# Shaping an antibody interface against butyrophilin-like protein 1

A leucine on a loop of butyrophilin-like protein 1, from Cricetulus griseus, meets all three heavy-chain binding loops of the antibody Fv studied here. Beside it, the target's strands present a mixed polar and hydrophobic face.

Target sequence: MHIRWYRARLTPAVLVFHDGQEQGDVQMPEYRGRTRLVRDAIATGDVTLQIQQVQASDDGLYHCQVTHGFTSQEAVIELCVKGM

Starting antibody: VH: QVQLKQSGAELVRPGASVKLSCKASGYTSTNYLINWLKKRPGQGLEWIARIELAIDHAYYNENFKDKATLTAEKSSSNVYMQLSSLTSEDSAVYFCARETVTDDEDGSYLLGVWGTGTTVTVSS VL: DIVMTQSQKFMSTSGGDRVSITCKTSQNIYDYLAWFQQKPGQSPKLLIYSANRRYTGVSDRFTGSGSGTEFIFTISYAQSEDLADYFCHQYFLSSFTFGAGTKLELK

Predicted complex (target, then binder):
């Protein structure tokens, strides 16, 4: 299972999860240490991105790409930061 | 300056396979993606797949899952695309392309760096 | 997949005129739209990104406008060097798609 959370750019990403591990080397520096992939709160196959210490620059669209074997799905979510 | 160098033209028989190469030079970071695209006369470009070298992972267009396979050789900055079970529909120019590496602050993903293309001709 | 439609296959210029090319998309792509130029035997060249922003080194004769599902690419003073194919590209989803192109020809 491969999961990519990204914004305007595919790389570097907001968060990449590949083969059971988060991939810090391909993560945007401004998100390092602030992101977590949550799978426990599951509807099966659903993933949740947690962003800690939310900043004004975090406002906007986020893309989630999930790949199982040969099948990929992509969803887009908007994060609205108040006062922005 | 980043450049993408593609392998030379291929003349192949139906049913065969071909392996195309794309070599990045002028930038040594592995935090980029190499895209492969197909161009046939009178048709728009088709995105085939991309590979992320840093994690050696490929992403495929559903329509090309059974046609194309991407691999990478990190030490040489080479990316390869193998096309299998060739038919006349696979005759095309194949490009590799990647995002720009400029220090622009726009934050957009931009296909600004292109290889020169490799023509594949599947004979009858 | 997001379908990119350029309804005009050909456009003509006599030089010095304004040429506009339309691209429609099958769903909202916000401003994640680029325009490319391609001459025969050459690789595509990025001209416009984010619907209306010129890429580095691109002449101010090339402009883009629109958002959502309808986009326009304009050459304000068409020159012989502008004879080429022009196509739109969406990068809103990672499954990239492209318009079939519009060929700019000399009258």
């Amino acid at each position: 299972m491969h999961i990519r959370w990204y914004r305007a750019r595919l790389t570097p990403a907001v968060l990449v999860f590949h083969d059971g591990q988060e991939q810090g080397d391909v993560q945007m520096p401004e998100y390092r240490g602030r992101t977590r992939l949550v799978r426990d709160a599951i509807a099966t196959g659903d993933v949740t991105l947690q962003i800690q210490q939310v900043q004004a620059s975090d406002d906007g669209l986020y893309h989630c790409q999930v790949t199982h074997g040969f099948t990929s799905q992509e969803a887009v979510i908007e994060l609205c930061v108040k006062g922005m | 300056q980043v450049q993408l160098k593609q392998s030379g033209a291929e003349l192949v028989r139906p049913g065969a396979s071909v392996k195309l190469s794309c070599k990045a030079s002028g930038y040594t970071s592995t935090n980029y993606l190499i895209n492969w695209l197909k161009k046939r006369p009178g048709q728009g470009l088709e995105w085939i797949a991309r590979i992320e070298l840093a994690i050696d992972h490929a992403y495929y267009n559903e329509n090309f899952k059974d046609k194309a396979t991407l691999t990478a050789e990190k030490s040489s900055s080479n990316v390869y695309m193998q096309l299998s079970s060739l038919t006349s529909e696979d005759s095309a120019v194949y490009f590799c392309a990647r995002e720009t590496v400029t220090d622009d602050e726009d934050g957009s993903y931009l296909l600004g760096v292109w290889g020169t293309g490799t023509t594949v001709t599947v004979s009858s | 997949d997001i379908v990119m439609t350029q309804s005009q296959k050909f456009m003509s210029t006599s030089g010095g005129d304004r040429v506009s090319i339309t691209c429609k998309t099958s769903q909202n792509i916000y401003d994640y739209l680029a325009w490319f130029q391609q001459k025969p035997g050459q690789s595509p060249k990025l001209l416009i990104y984010s619907a209306n922003r010129r890429y580095t080194g691109v002449s101010d004769r090339f402009t883009g406008s629109g958002s959502g599902t309808e986009f326009i690419f304009t050459i304000s003073y068409a020159q012989s060097e502008d004879l080429a194919d022009y196509f739109c590209h969406q990068y809103f989803l990672s499954s990239f798609t492209f318009g079939a192109g519009t060929k700019l020809e000399l009258k």

Every structure and outcome below is computed, and none is confirmed by experiment. Antibody residues carry HC or LC, for heavy or light chain, and unprefixed residues belong to the target. Numbering is sequential along each chain. Each variant is compared with the reference, the best design so far.

## 1. HC N31Q, HC G107F and LC F96Y

This variant is predicted to keep the affinity of the reference. HC N31 only grazes the target, whereas the longer glutamine hydrogen-bonds to the backbone of D25. HC F107 finds no lasting partner, and LC Y96 merely brushes L10, as before. A salt bridge also appears between HC E105 and R9, but the additions bring no net benefit, and the starting design stays.

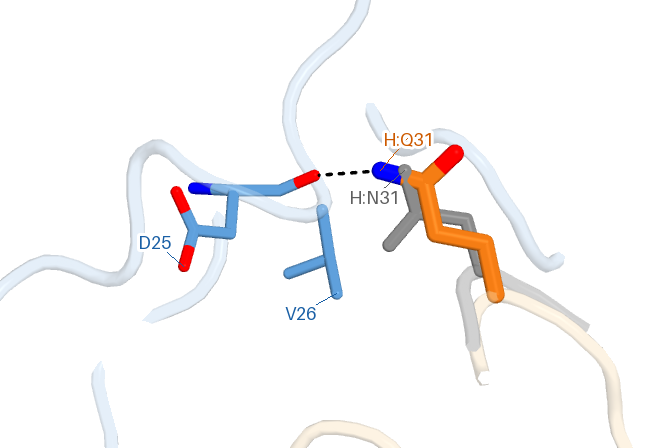
HC N31Q beside D25 and V26, with the old side chain gray, the new one orange and target residues blue. Dashes in these pictures mark polar contacts in a single prediction; only those that persist from model to model count as bonds in the text.

## 2. HC I55V and LC L93G

If tested, this pair is expected to come out behind the reference. HC V55 still rests against H18 and Q23, but LC G93 has no side chain to lay against E74. HC Y59 also loses its hydrogen bonds to H2 and R4. Lost packing and a looser CDR-L3 may explain the cost, although neither swap is isolated. Both are dropped.

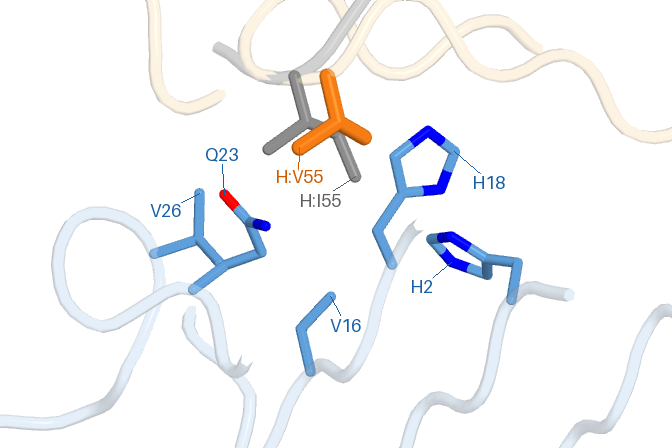
HC I55V with H2, V16, H18, Q23 and V26.

## 3. HC H57F

The HC H57F variant binds the target better in the prediction. In CDR-H2, phenylalanine keeps the histidine's contacts with H2 and H18 and also reaches T67. A larger, less polar ring plausibly covers these strand residues more fully. Elsewhere, HC Y60 meets F70 and LC S94 meets L10. This variant becomes the reference.

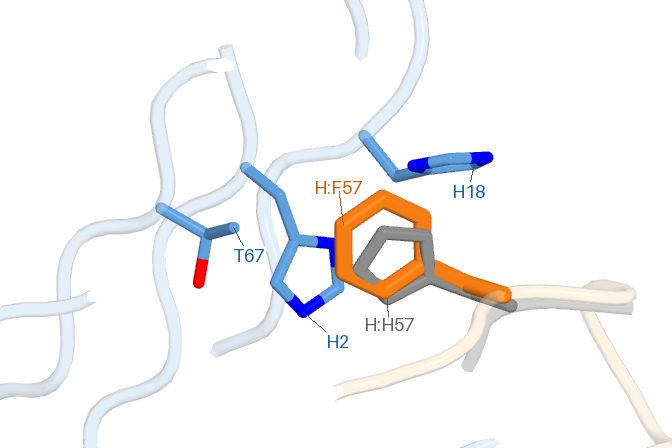
HC H57F with H2, H18 and T67.

## 4. HC Y109D and LC R53N

Together, these swaps are a predicted improvement. In CDR-H3, HC D109 preserves the tyrosine's packing against R9 and L10 and adds a hydrogen bond to the L10 backbone. Its negative charge may also suit R9. LC position 53 stays off the target, so the aspartate is the likelier contributor, though it is not tested alone. Both swaps carry forward.

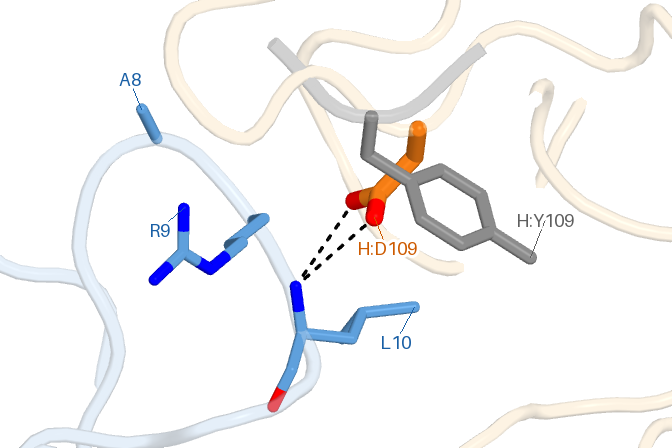
HC Y109D with A8, R9 and L10.

## 5. HC A54R and LC Y55N

This variant is predicted to lose affinity. HC A54 scarcely reaches V26, whereas arginine lies against D25 and V26 and forms a salt bridge with D25. LC position 55 has no stable target contact before or after. The contacts do not explain the loss, and the reference stands.

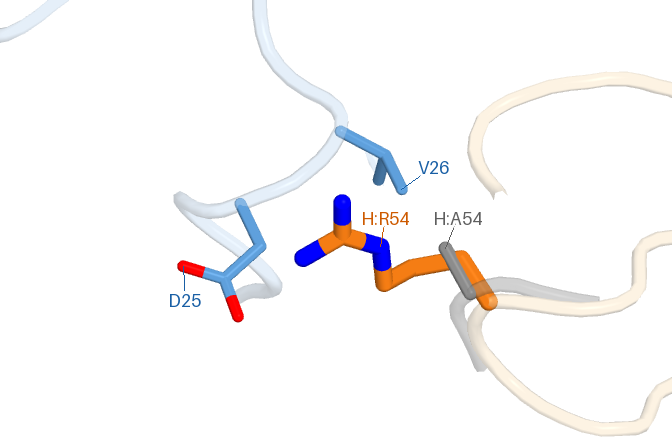
HC A54R with D25 and V26.

## 6. HC Y59N, LC L93I and LC S94T

In a test, this combination would be expected to trail the reference. HC N59 gives up the tyrosine's hydrogen bonds to H2 and R4. LC I93 still lies against E74. LC T94 keeps the serine's bonds to Q65 and E74, but its backbone bond to Y6 gives way to packing, perhaps because branched side chains shift CDR-L3. The effects cannot be separated, and none of the swaps is kept.

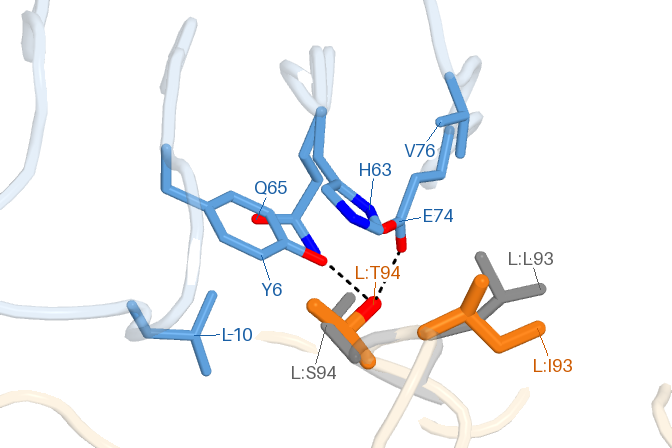
LC S94T and LC L93I with Y6, L10, H63, Q65, E74 and V76.

## 7. HC D109L and LC L93R

As modelled, this variant binds far worse. HC L109 touches A8 and L10, but its nonpolar side chain cannot replace the aspartate's hydrogen bond. LC R93 loses the leucine's packing against E74 and forms no salt bridge, despite their opposite charges. LC S94 also loses its hold on Y6 and L10. Disturbing both CDR3 loops may account for the size of the loss, and the reference is retained.

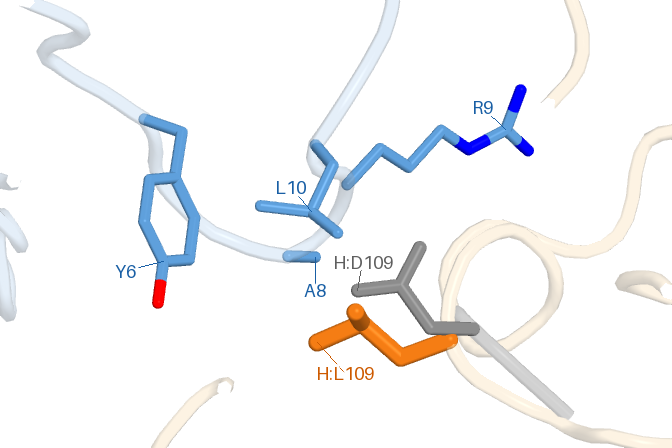
HC D109L with Y6, A8, R9 and L10.

## 8. HC F57L

HC F57L is a computed setback. Leucine still meets H2 and H18 but misses T67, and the backbone bond from LC S94 to Y6 disappears. Histidine also misses T67, so the site seems to reward a broad ring over hydrophobicity alone. Phenylalanine stays.

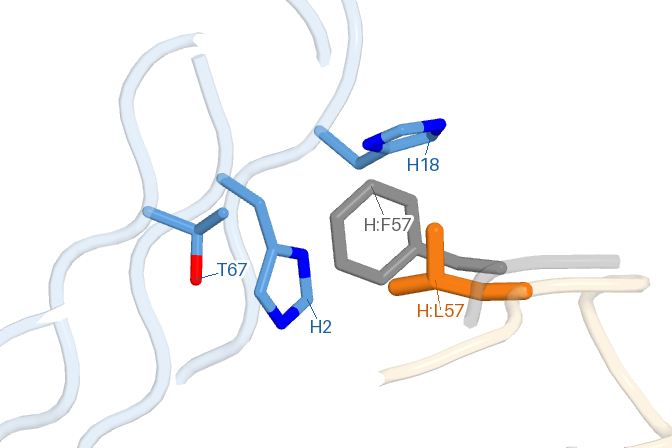
HC F57L with H2, H18 and T67.

## 9. LC F92L

The LC F92L variant is predicted to lose a great deal of affinity. In the reference, this CDR-L3 phenylalanine spans L61, H63 and V76. Leucine holds only H63, through packing and a backbone hydrogen bond, and LC S94 again loses its bond to Y6. LC Y32 picks up L61, but apparently cannot replace a ring that covers the whole patch. The swap is discarded.

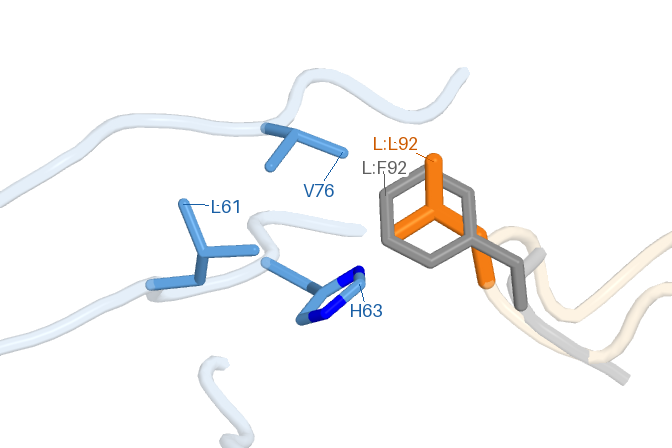
LC F92L with L61, H63 and V76.

## 10. HC A54R, HC Y59S and HC D104E

If tested, this trio is expected to come out ahead of the reference. HC R54 reaches V26 more fully than alanine does, this time without a salt bridge. HC S59 surrenders the tyrosine's bonds to H2 and R4, and HC position 104 remains off the target. The contacts do not clearly explain the gain, but they suggest that those tyrosine bonds are dispensable here. All three swaps enter the reference.

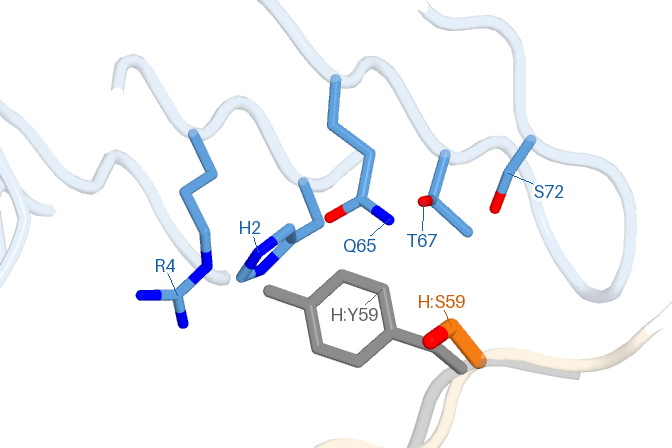
HC Y59S with H2, R4, Q65, T67 and S72.

## 11. HC R54K and HC D109R

This variant binds worse in the prediction. HC K54 keeps V26 and adds D25. HC R109 trades the backbone bond at L10 for bonds to the backbone of R7 and A8, and no longer lies against R9, whose like charge may repel it. Meanwhile, HC I55 leaves H18 and Q23, and LC F92 leaves L61. Neither swap is retained.

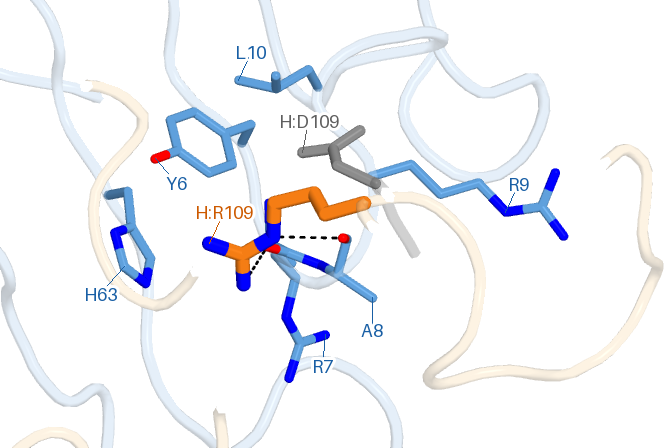
HC D109R with Y6, R7, A8, R9, L10 and H63.

## 12. HC A58V and LC S95K

These swaps are predicted to be a wash. HC position 58 makes no steady contact either way, and LC K95 only skims E74, as the serine does. A complementary charge probably offers little unless it engages its partner. The reference is unchanged.

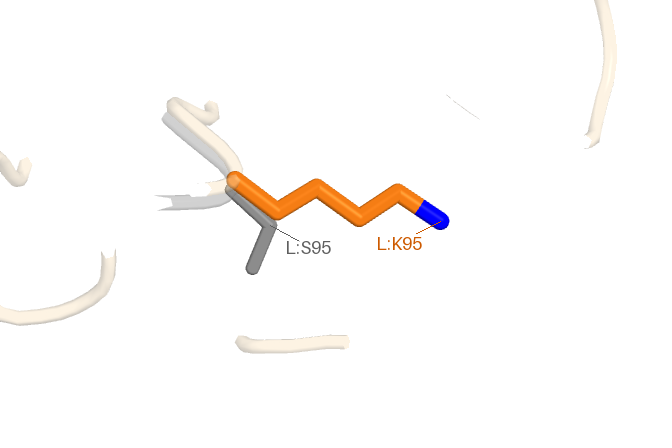
LC S95K, with no target residue close enough to draw.

## 13. HC N31F, HC G107D and HC D109Y

This variant is expected to lose affinity. In CDR-H1, HC F31 exchanges a hydrogen bond to T11 for packing against T11, P12 and V26. HC D107 remains at the fringe of A8 and R9. HC Y109 touches L10 but loses the backbone bond and the R9 contact. The added packing may not repay the lost polar contacts, and all three swaps are dropped.

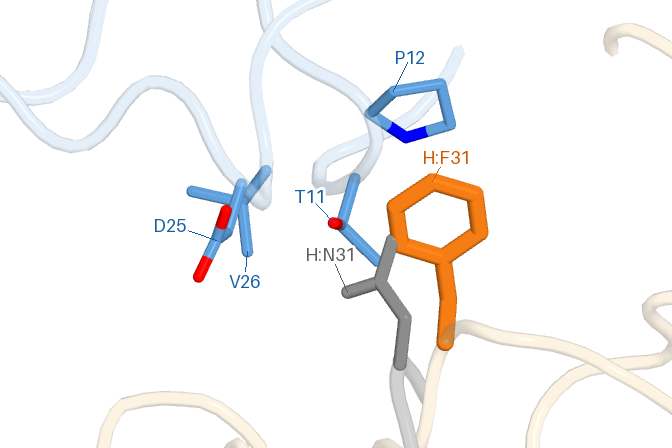
HC N31F with T11, P12, D25 and V26.

## 14. HC A58V

Tested alone, HC A58V is expected to finish level with the reference. Neither alanine nor valine engages the target from this CDR-H2 position, in agreement with variant 12. Alanine stays.

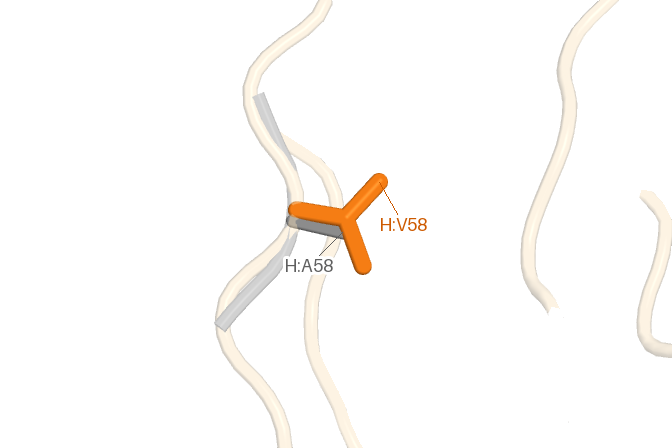
HC A58V, with no target residue near enough to show.

## 15. HC L33F, HC D109N and LC S94D

This variant is modelled to bind far worse. HC F33 keeps L10 and T11 and adds R4, while HC N109 preserves the aspartate's contacts without its charge. LC D94 places a carboxylate beside E74, losing the serine's side-chain bond there and its contacts with Y6 and L10. Repulsion is a plausible cause, although the other swaps may contribute. The reference stands.

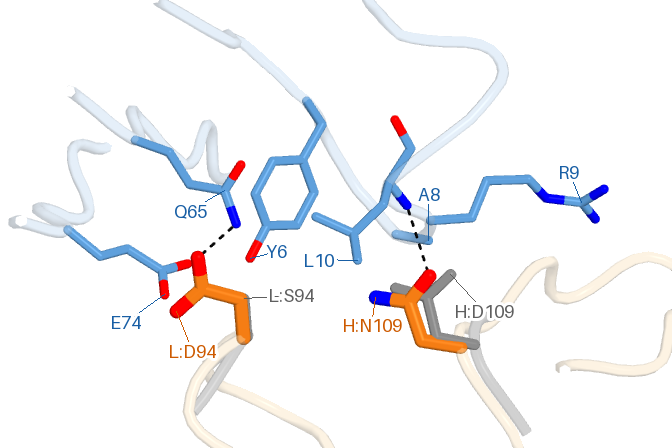
LC S94D and HC D109N with Y6, A8, R9, L10, Q65 and E74.

## 16. HC R50M and HC E52D

This CDR-H2 pair is predicted to be a large setback. HC M50 loses the arginine's packing against L10. The shorter HC D52 keeps the salt bridge to R4 but loses the hydrogen bond to T11. Both swaps appear to loosen the grip on the same target loop, and a new bond from HC S59 to S72 does not compensate. Neither is kept.

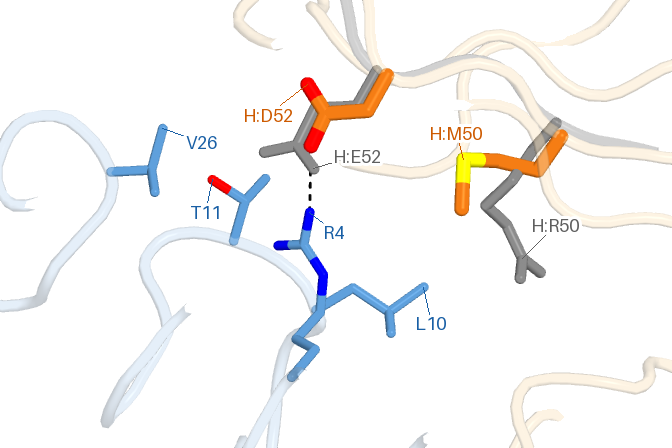
HC E52D and HC R50M with R4, L10, T11 and V26.

## What the target wants from a binder

The best design is variant 10, which carries HC A54R, HC H57F, HC Y59S, HC D104E, HC Y109D and LC R53N. It is predicted to bind far better than the start, with a confidently modelled interface.

Final antibody: VH: QVQLKQSGAELVRPGASVKLSCKASGYTSTNYLINWLKKRPGQGLEWIARIELRIDFASYNENFKDKATLTAEKSSSNVYMQLSSLTSEDSAVYFCARETVTDEEDGSDLLGVWGTGTTVTVSS VL: DIVMTQSQKFMSTSGGDRVSITCKTSQNIYDYLAWFQQKPGQSPKLLIYSANNRYTGVSDRFTGSGSGTEFIFTISYAQSEDLADYFCHQYFLSSFTFGAGTKLELK

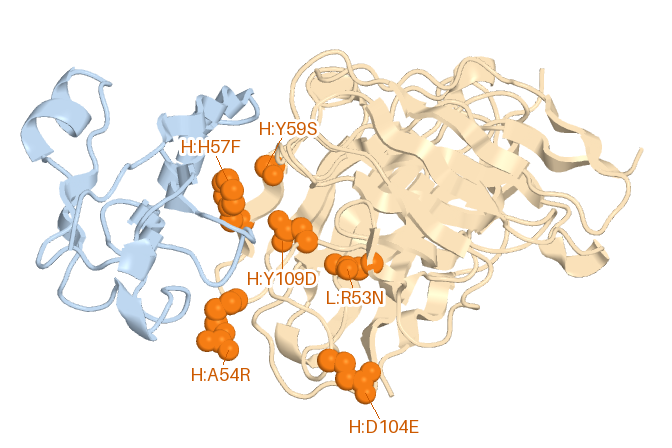
The final complex, with the target pale blue, the antibody pale orange and side chains that differ from the start as orange spheres.

The predictions most clearly favor aromatic rings on the target's strands: HC F57 across H2, H18 and T67, and LC F92 across L61, H63 and V76. Single swaps support both, and leucine replaces neither.

The remaining preferences are inferred from combined swaps. Around the L10 loop, the predictions favor a small acid at HC 109, arginine at HC 50, and a glutamate at HC 52 long enough to reach both R4 and T11. Near E74, they favor leucine at LC 93 and a small, neutral hydrogen-bonding serine at LC 94. HC 58 tolerates alanine or valine, and HC 59 need not be aromatic. The predictions discourage like charges beside E74 or R9, bulky residues at HC 109, and new contacts bought at the expense of these central ones.